Designing a minibinder against a Seleniivibrio HMA domain-containing protein

The target is an HMA domain-containing protein from Seleniivibrio, and the sequence used may be one domain of it. The site combines a largely hydrophobic helix face, the loop leading into it and a neighbouring strand, with charged and polar groups alongside.

Target sequence: MNCYYLQIEGMGFENGTVCVPCVFAFLKEIEKQKGVMSVRFLSMEKEFLVASEDPKPEKVKKRALEALKKAGLSLGKEFRLRSVRTCC

Starting design, a helical minibinder of 89 residues: SSKEKVEEILEKIVEILKEYGGEEYVKEKAGEGTSLEIVKEEALKVAEDEGGSVEEILEEEDEEEAYAYLVNELMAFFLEAIDRLKARQ

Modelled complex:
């Protein structure tokens, strides 16, 4: 099992609060992606912690971009993936 | 009081998620007997367990910053509540 931190732009941090529909929409979509085992919202870091079977961050990046595209379409918004980092 | 503010924000989260398929999602994840209201009640327990963190946030003198941090934290607690309820089924 591999662990990744995802930073996402466009989820409503302009006034410091998260866009609740945005977090929820992304959570629903990233959970459906191949190899994703669990997702956790890290409120203080404003990041997502993703547990995945994929050992390569490039694969997780591809999964995250697909999830962000689908979440964005559902809300009429554009999200950007700022970074994918391994935990270990 | 801090409990009243926590519950007020959690109620707003429930209202938002009702508009975005939240009832169906929680039933799918944690069982047909689950509802957003049940998740909110569990999230209140999560917030009680994390009471030191909530109290630190509420001590912030900048009301806008305190509110923002609390909303973000309570969203995370709400999601944790779903996981807790799933584990019990």
């Amino acid at each position: 099992m591999n662990c990744y931190y995802l930073q996402i732009e466009g989820m409503g941090f302009e006034n410091g609060t998260v866009c609740v529909p945005c977090v929820f929409a992304f959570l629903k979509e990233i959970e459906k992606q191949k190899g994703v085992m669990s997702v956790r919202f890290l409120s203080m870091e404003k990041e997502f912690l993703v547990a995945s079977e994929d050992p390569k961050p490039e694969k997780v990046k591809k999964r995250a971009l697909e999830a962000l595209k689908k979440a964005g379409l559902s809300l009429g918004k554009e999200f950007r993936l700022r970074s994918v980092r391994t935990c270990c | 009081s801090s409990k009243e503010k926590v519950e007020e924000i959690l109620e707003k989260i429930v209202e938002i998620l009702k508009e975005y398929g939240g009832e169906e999602y929680v039933k799918e994840k944690a069982g047909e007997g689950t509802s957003l209201e049940i998740v909110k009640e569990e999230a209140l327990k999560v917030a009680e367990d994390e009471g030191g963190s909530v109290e630190e946030i509420l001590e912030e003198e900048d009301e806008e910053e305190a509110y923002a941090y609390l909303v973000n934290e309570l969203m995370a607690f709400f999601l944790e509540a779903i996981d807790r309820l799933k584990a019990r089924q």

All structures and binding effects described here are computed predictions, and none has been measured. Each trial makes one or two replacements in the running best and is compared with it.

1. The pair p.Ala68His and p.Asn72Tyr, in binder helix 4, is predicted to impair binding severely. Binder Asn72 hydrogen bonds to the backbone of target Gly16 and Val18. Tyrosine trades these bonds for one to the backbone of target Thr17 and spreads onto target Phe13, Phe41, Ser43 and Lys46, while binder Ile13 and Met75 lose some packing. Histidine keeps alanine's partners. A small amide probably suits this loop better than a ring, though the two replacements cannot be judged separately.

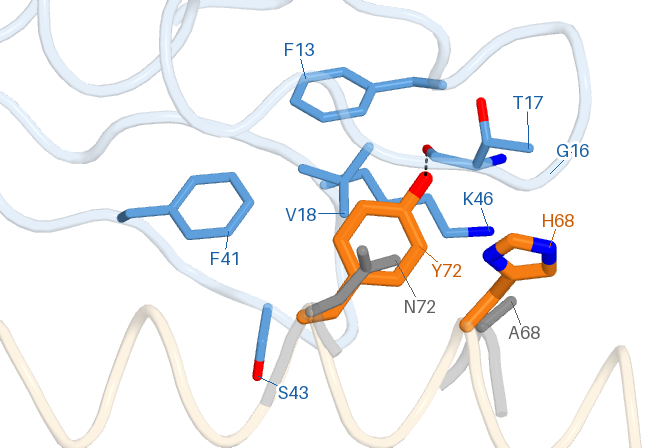
The replacements p.Asn72Tyr and p.Ala68His, old side chains gray and new ones orange, with target residues including Gly16, Thr17 and Val18 in blue. Here and below, any dashes link polar atoms that lie close in one sampled model; a bond that most other predictions lack is treated as absent in the text.

2. Combining p.Met75Trp and p.Ala76Ser in helix 4 is expected to reduce affinity greatly. Binder Met75 lies against target Val20, Val23 and Phe41, and tryptophan extends this to target Phe24 and Leu27. Serine, like alanine, only grazes the target. Binder Asp83 gains a salt bridge to target Arg40, while binder Asn72 loses touch with target Thr17. The mostly richer contacts do not explain the result, although the indole may be too bulky here.

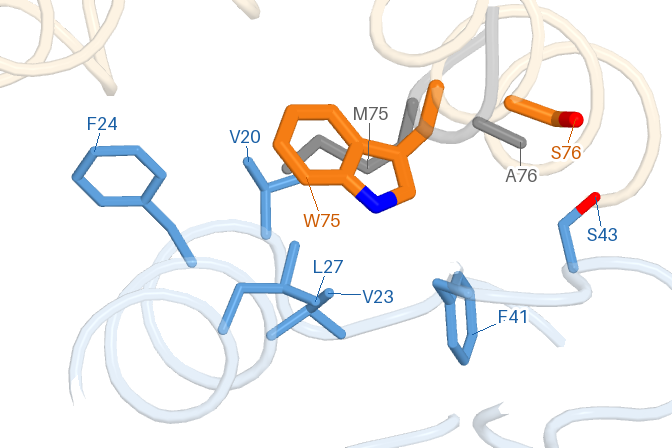
The replacements p.Met75Trp and p.Ala76Ser with target Val20, Val23, Phe24, Leu27, Phe41 and Ser43.

3. With p.Tyr25Ser in helix 2 and p.Glu73His in helix 4, binding is predicted to be strongly impaired. Serine still meets target Phe24 but lacks tyrosine's contact with target Lys28 and its hydrogen bond to target Glu31. Histidine rests on target Met44, giving up glutamate's hydrogen bond to target Ser43. Binder Tyr20 also loses contacts, so the cost may be spread over several positions.

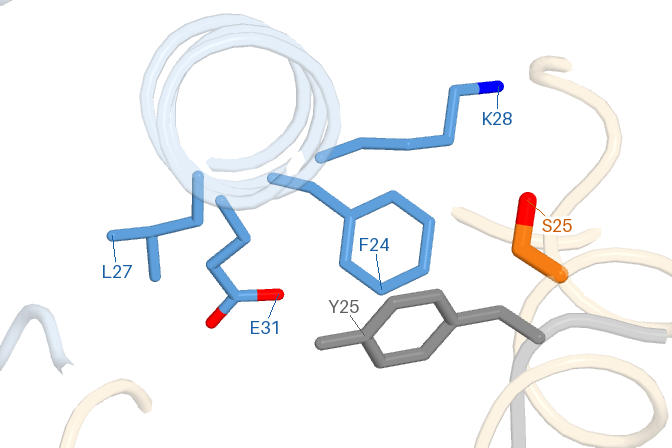
The replacement p.Tyr25Ser beside target Phe24, Leu27, Lys28 and Glu31.

4. On its own, p.Tyr25Phe is expected to reduce affinity. The ring still lies against target Phe24 and Lys28, but without the hydroxyl it cannot hydrogen bond to target Glu31. Since no other contact changes, this is good evidence that the bond contributes.

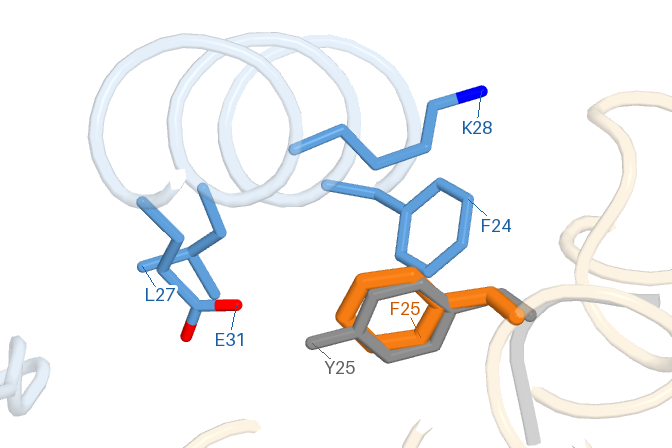
The replacement p.Tyr25Phe beside target Phe24, Leu27, Lys28 and Glu31.

5. In helix 1, p.Tyr20Ile is predicted to impair binding. Isoleucine keeps contact with target Pro21 and Phe24 but no longer reaches target Leu75, and a backbone hydrogen bond with target Lys28 disappears. The shorter, branched side chain seems to cover this surface less well than the ring.

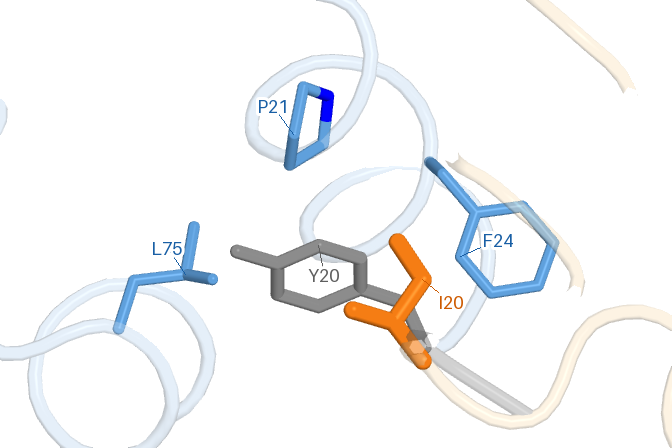
The replacement p.Tyr20Ile with target Pro21, Phe24 and Leu75.

6. Together, p.Ser35Thr in a loop and p.Met75Leu in helix 4 are predicted to improve binding. Binder position 35 has no lasting target contact with either residue. Leucine keeps methionine's partners, target Val20, Val23 and Phe41, while binder Ile13 loses target Val20 and binder Asn72 loses target Thr17. The contacts offer no clear reason for the gain, but leucine may fill the same hydrophobic space with less flexibility to lose. Both replacements are carried into the running best.

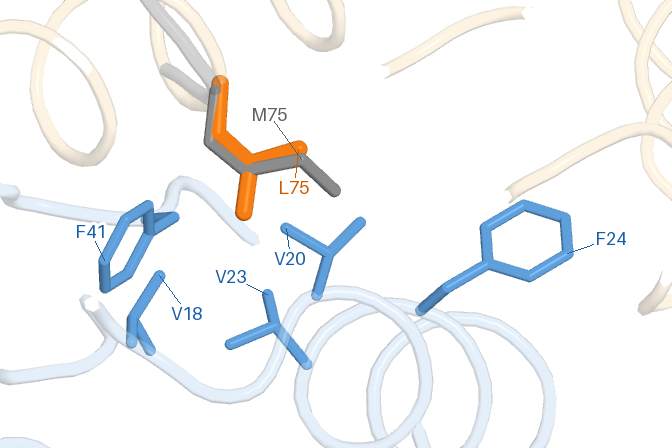
The replacement p.Met75Leu among target Val18, Val20, Val23, Phe24 and Phe41.

7. The helix 1 pair p.Ile16Phe and p.Tyr20Ile is expected to reduce affinity sharply. In the running best, binder Ile16 covers target Val20 and Pro21, next to binder Tyr20. The variant cannot be placed reliably on the target, so its contacts are unknown. Isolated in trial 5, p.Tyr20Ile is already unfavorable, and the larger phenylalanine may add crowding.

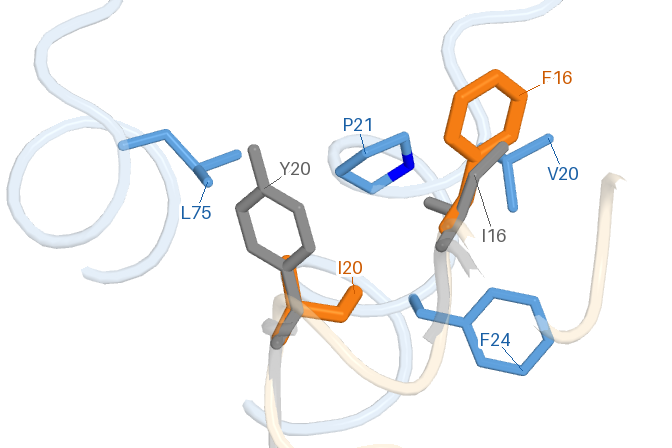
The replacements p.Tyr20Ile and p.Ile16Phe with target Val20, Pro21, Phe24 and Leu75.

8. In helix 2, p.Gly22Phe is expected to enhance affinity. Glycine only brushes target Phe24, whereas the new ring lies across target Pro21, Phe24 and Ala25. Binder Ile13 and Leu17 also pick up target Val20, although binder Tyr20 loses its backbone hydrogen bond with target Lys28. Burying more of the nonpolar helix face probably outweighs that loss. This variant becomes the running best.

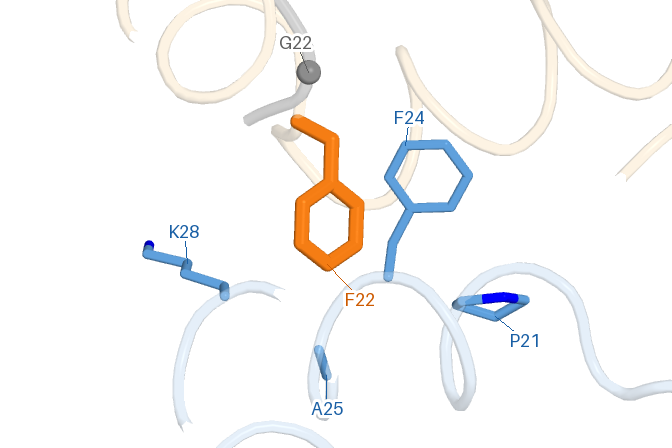
The replacement p.Gly22Phe with target Pro21, Phe24, Ala25 and Lys28.

9. Making p.Lys45Arg in helix 3 and p.Tyr69Lys in helix 4 leaves predicted binding about the same. Neither position engages the target steadily before or after, which may explain why even an added charge is tolerated. Neither replacement is kept.

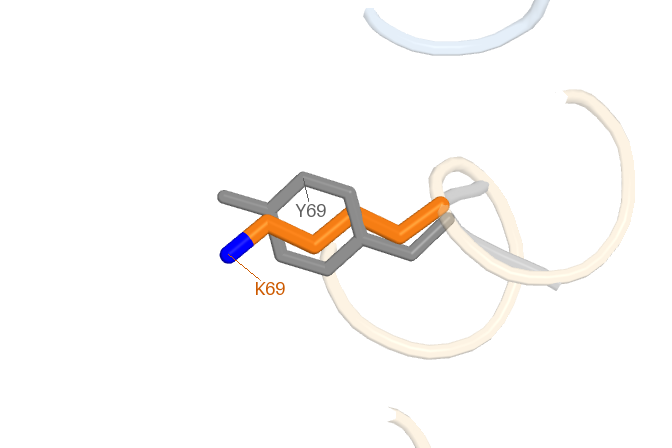
The replacement p.Tyr69Lys, with no target residue near enough to draw.

10. The combination of p.Leu17Lys in helix 1 and p.Asn72Asp in helix 4 is predicted to impair binding severely. No dependable bound arrangement emerges, so only the old contacts offer clues. Lysine puts a charge where leucine meets target Val20 and Phe24. Aspartate lacks the amide's hydrogen bond donor, at a position that bonds to the backbone of target Gly16 and Val18. Either change could be responsible.

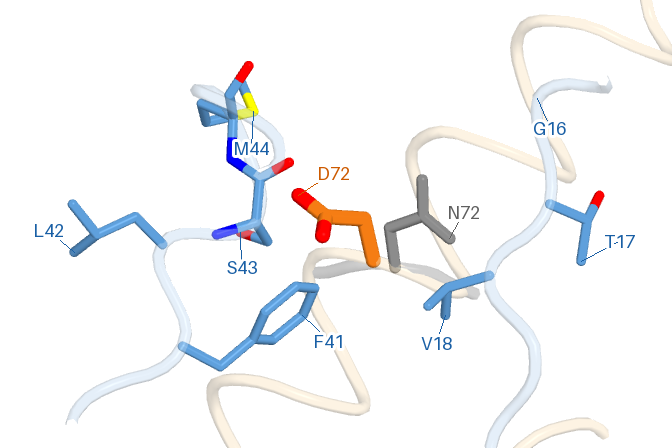
The replacement p.Asn72Asp, with the variant overlaid on the earlier design's pose, near target Gly16, Thr17, Val18 and Ser43.

11. Pairing p.Leu17Ala with the loop replacement p.Glu32Pro is expected to reduce affinity. Alanine keeps target Phe24 but falls short of target Val20, which binder Ile13 also releases. Binder Phe22 leaves target Pro21 and Ala25 for target Lys28. Binder position 32 makes no regular target contact, so the lost leucine is the likelier cause, although proline could affect the loop.

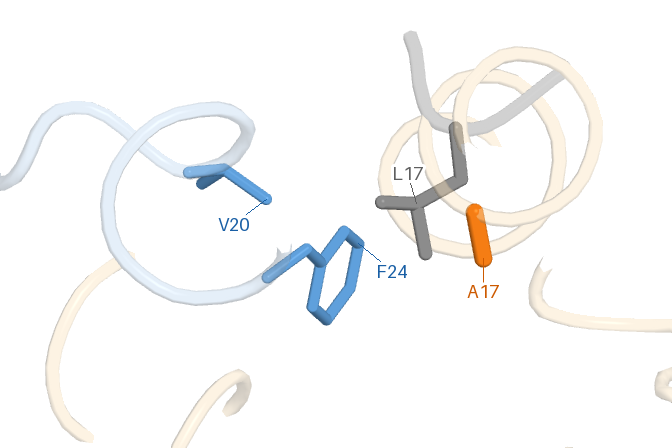
The replacement p.Leu17Ala with target Val20 and Phe24.

12. In helix 3, p.Ala47Val is predicted to make little difference to binding. Neither side chain holds a contact with the target, and the extra bulk appears to be tolerated. The running best keeps alanine.

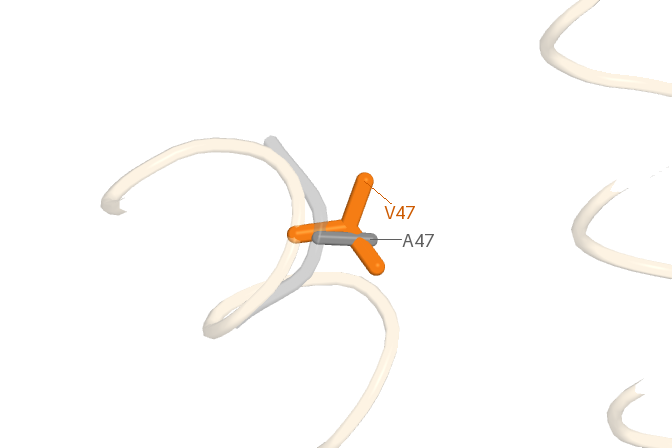
The replacement p.Ala47Val, with no target residue within drawing range.

13. After p.Ala76Met in helix 4, expected affinity is essentially unchanged. Alanine skims target Phe41 and Ser43, while methionine settles against both and against target Leu42. The added contact brings no evident benefit, perhaps because ordering a flexible side chain offsets it. The replacement is not carried forward.

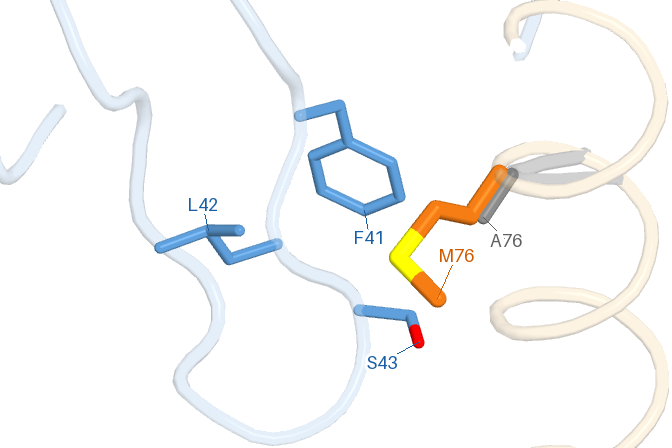
The replacement p.Ala76Met beside target Phe41, Leu42 and Ser43.

14. Combined with p.Ser53Thr in helix 3, p.Leu17Ala is predicted to impair binding. Binder position 53 has no persistent target contact, and the interface changes repeat those of trial 11: packing on target Val20 thins and binder Phe22 changes partners. The same result with a different companion replacement suggests that binder Leu17 both covers the target and helps position its own neighbours.

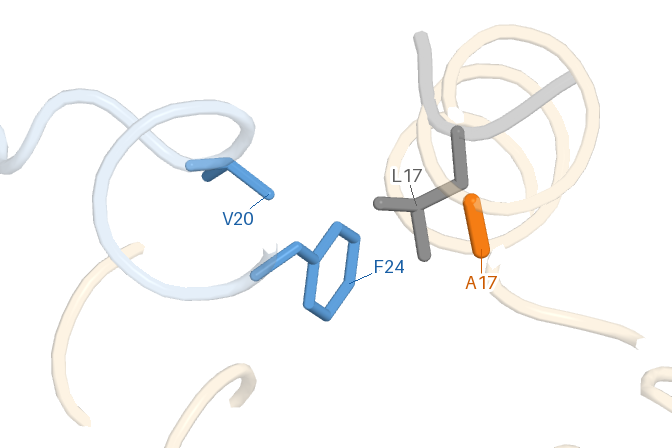
The replacement p.Leu17Ala in this variant, beside target Val20 and Phe24.

15. Introducing p.Tyr25Ile and p.Leu75Gln is expected to reduce affinity greatly. Isoleucine retains target Phe24 and Lys28 but cannot hydrogen bond to target Glu31. Glutamine bonds to the backbone of target Val18 and Val20 and abandons target Val23, Phe24 and Phe41. The binder shifts, its Ile13 and Ile16 lose their packing, and its Glu28 comes close to the like charge of target Glu31. The new hydrogen bonds apparently cannot compensate.

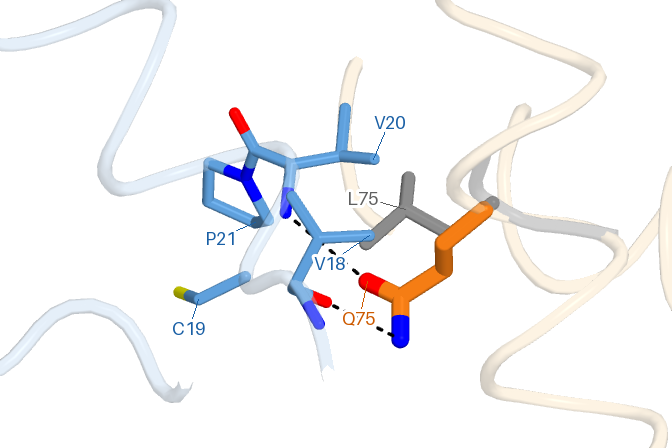
The replacement p.Leu75Gln, with the old binder overlaid on the new pose, near target Val18, Cys19, Val20 and Pro21.

16. In helix 2, p.Phe22Trp is predicted to impair binding. Tryptophan keeps target Phe24 and Ala25 but exchanges target Pro21 for Lys28, and binder Leu75 loses contact with target Phe24. The larger ring seems to fit this patch less well than phenylalanine does.

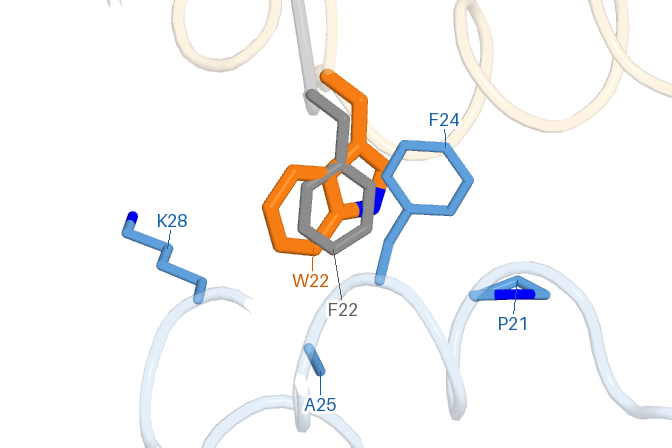
The replacement p.Phe22Trp with target Pro21, Phe24, Ala25 and Lys28.

17. The helix 1 replacement p.Ile13Met is expected to leave affinity much as it is. Both side chains touch target Val20, although binder Ile16 loses that residue and binder Ala68 loses target Thr17. Either hydrophobic shape appears adequate, and isoleucine stays.

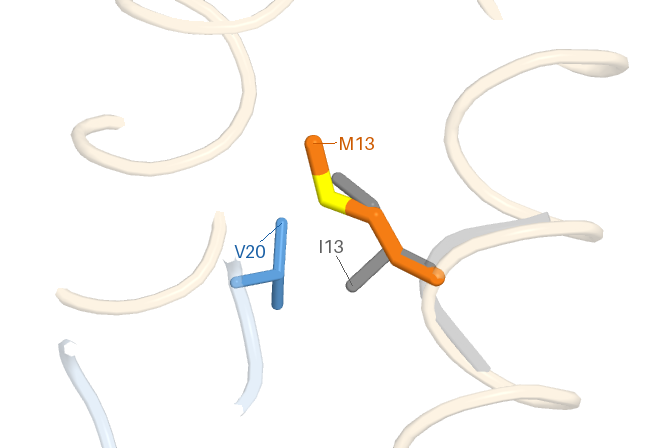
The replacement p.Ile13Met next to target Val20.

18. With p.Phe22Val in helix 2, binding is predicted to be strongly impaired. Valine reaches only target Phe24, letting go of target Pro21 and Ala25, and its branched shape is also less suited to a helix. Taken with glycine and tryptophan, it suggests that this position needs a side chain sized to span the patch.

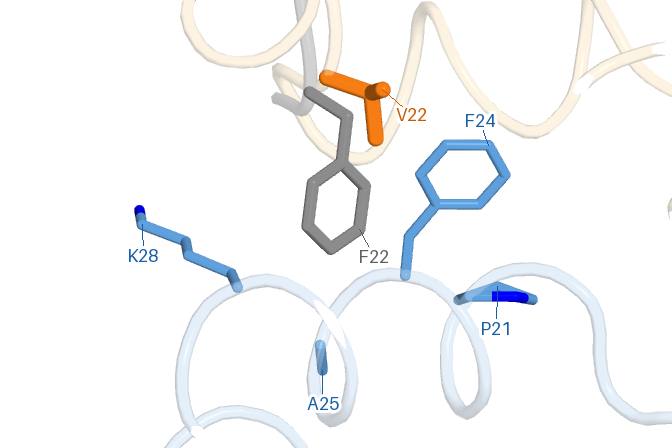
The replacement p.Phe22Val with target Pro21, Phe24, Ala25 and Lys28.

The best design overall comes from trial 8 and carries p.Gly22Phe, p.Ser35Thr and p.Met75Leu. It is predicted to bind better than the starting design, and its interface is modelled with confidence.

Final sequence: SSKEKVEEILEKIVEILKEYGFEEYVKEKAGEGTTLEIVKEEALKVAEDEGGSVEEILEEEDEEEAYAYLVNELLAFFLEAIDRLKARQ

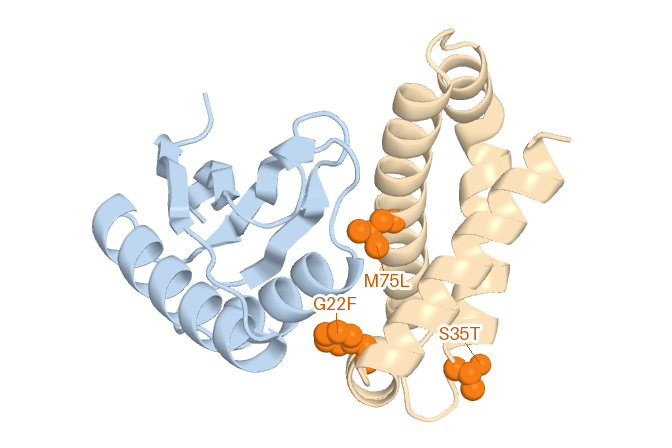
The whole final complex, target pale blue and binder pale orange, with side chains that differ from the start as orange spheres.

The predictions favor a closely fitted hydrophobic cover over target Val20, Pro21, Val23, Phe24 and Phe41. Binder Ile13, Ile16, Leu17, Tyr20 and Phe22 supply one side, and binder Leu75, Phe78, Leu79 and Ile82 the other. Among the binder residues tried, phenylalanine does best at 22, tyrosine at 20 and leucine at 17 and 75, though the evidence for both leucines comes from paired replacements.

Around this cover, the predictions favor keeping the polar links: binder Tyr25 to target Glu31 and, less cleanly tested, binder Asn72 to the target loop backbone and binder Glu73 to target Ser43. They argue against shortening binder residues 17, 20, 22 or 25, placing tryptophan at 22 or 75, and putting charged or polar side chains at 17 or 75. Extra contacts alone are no assurance of better predicted binding.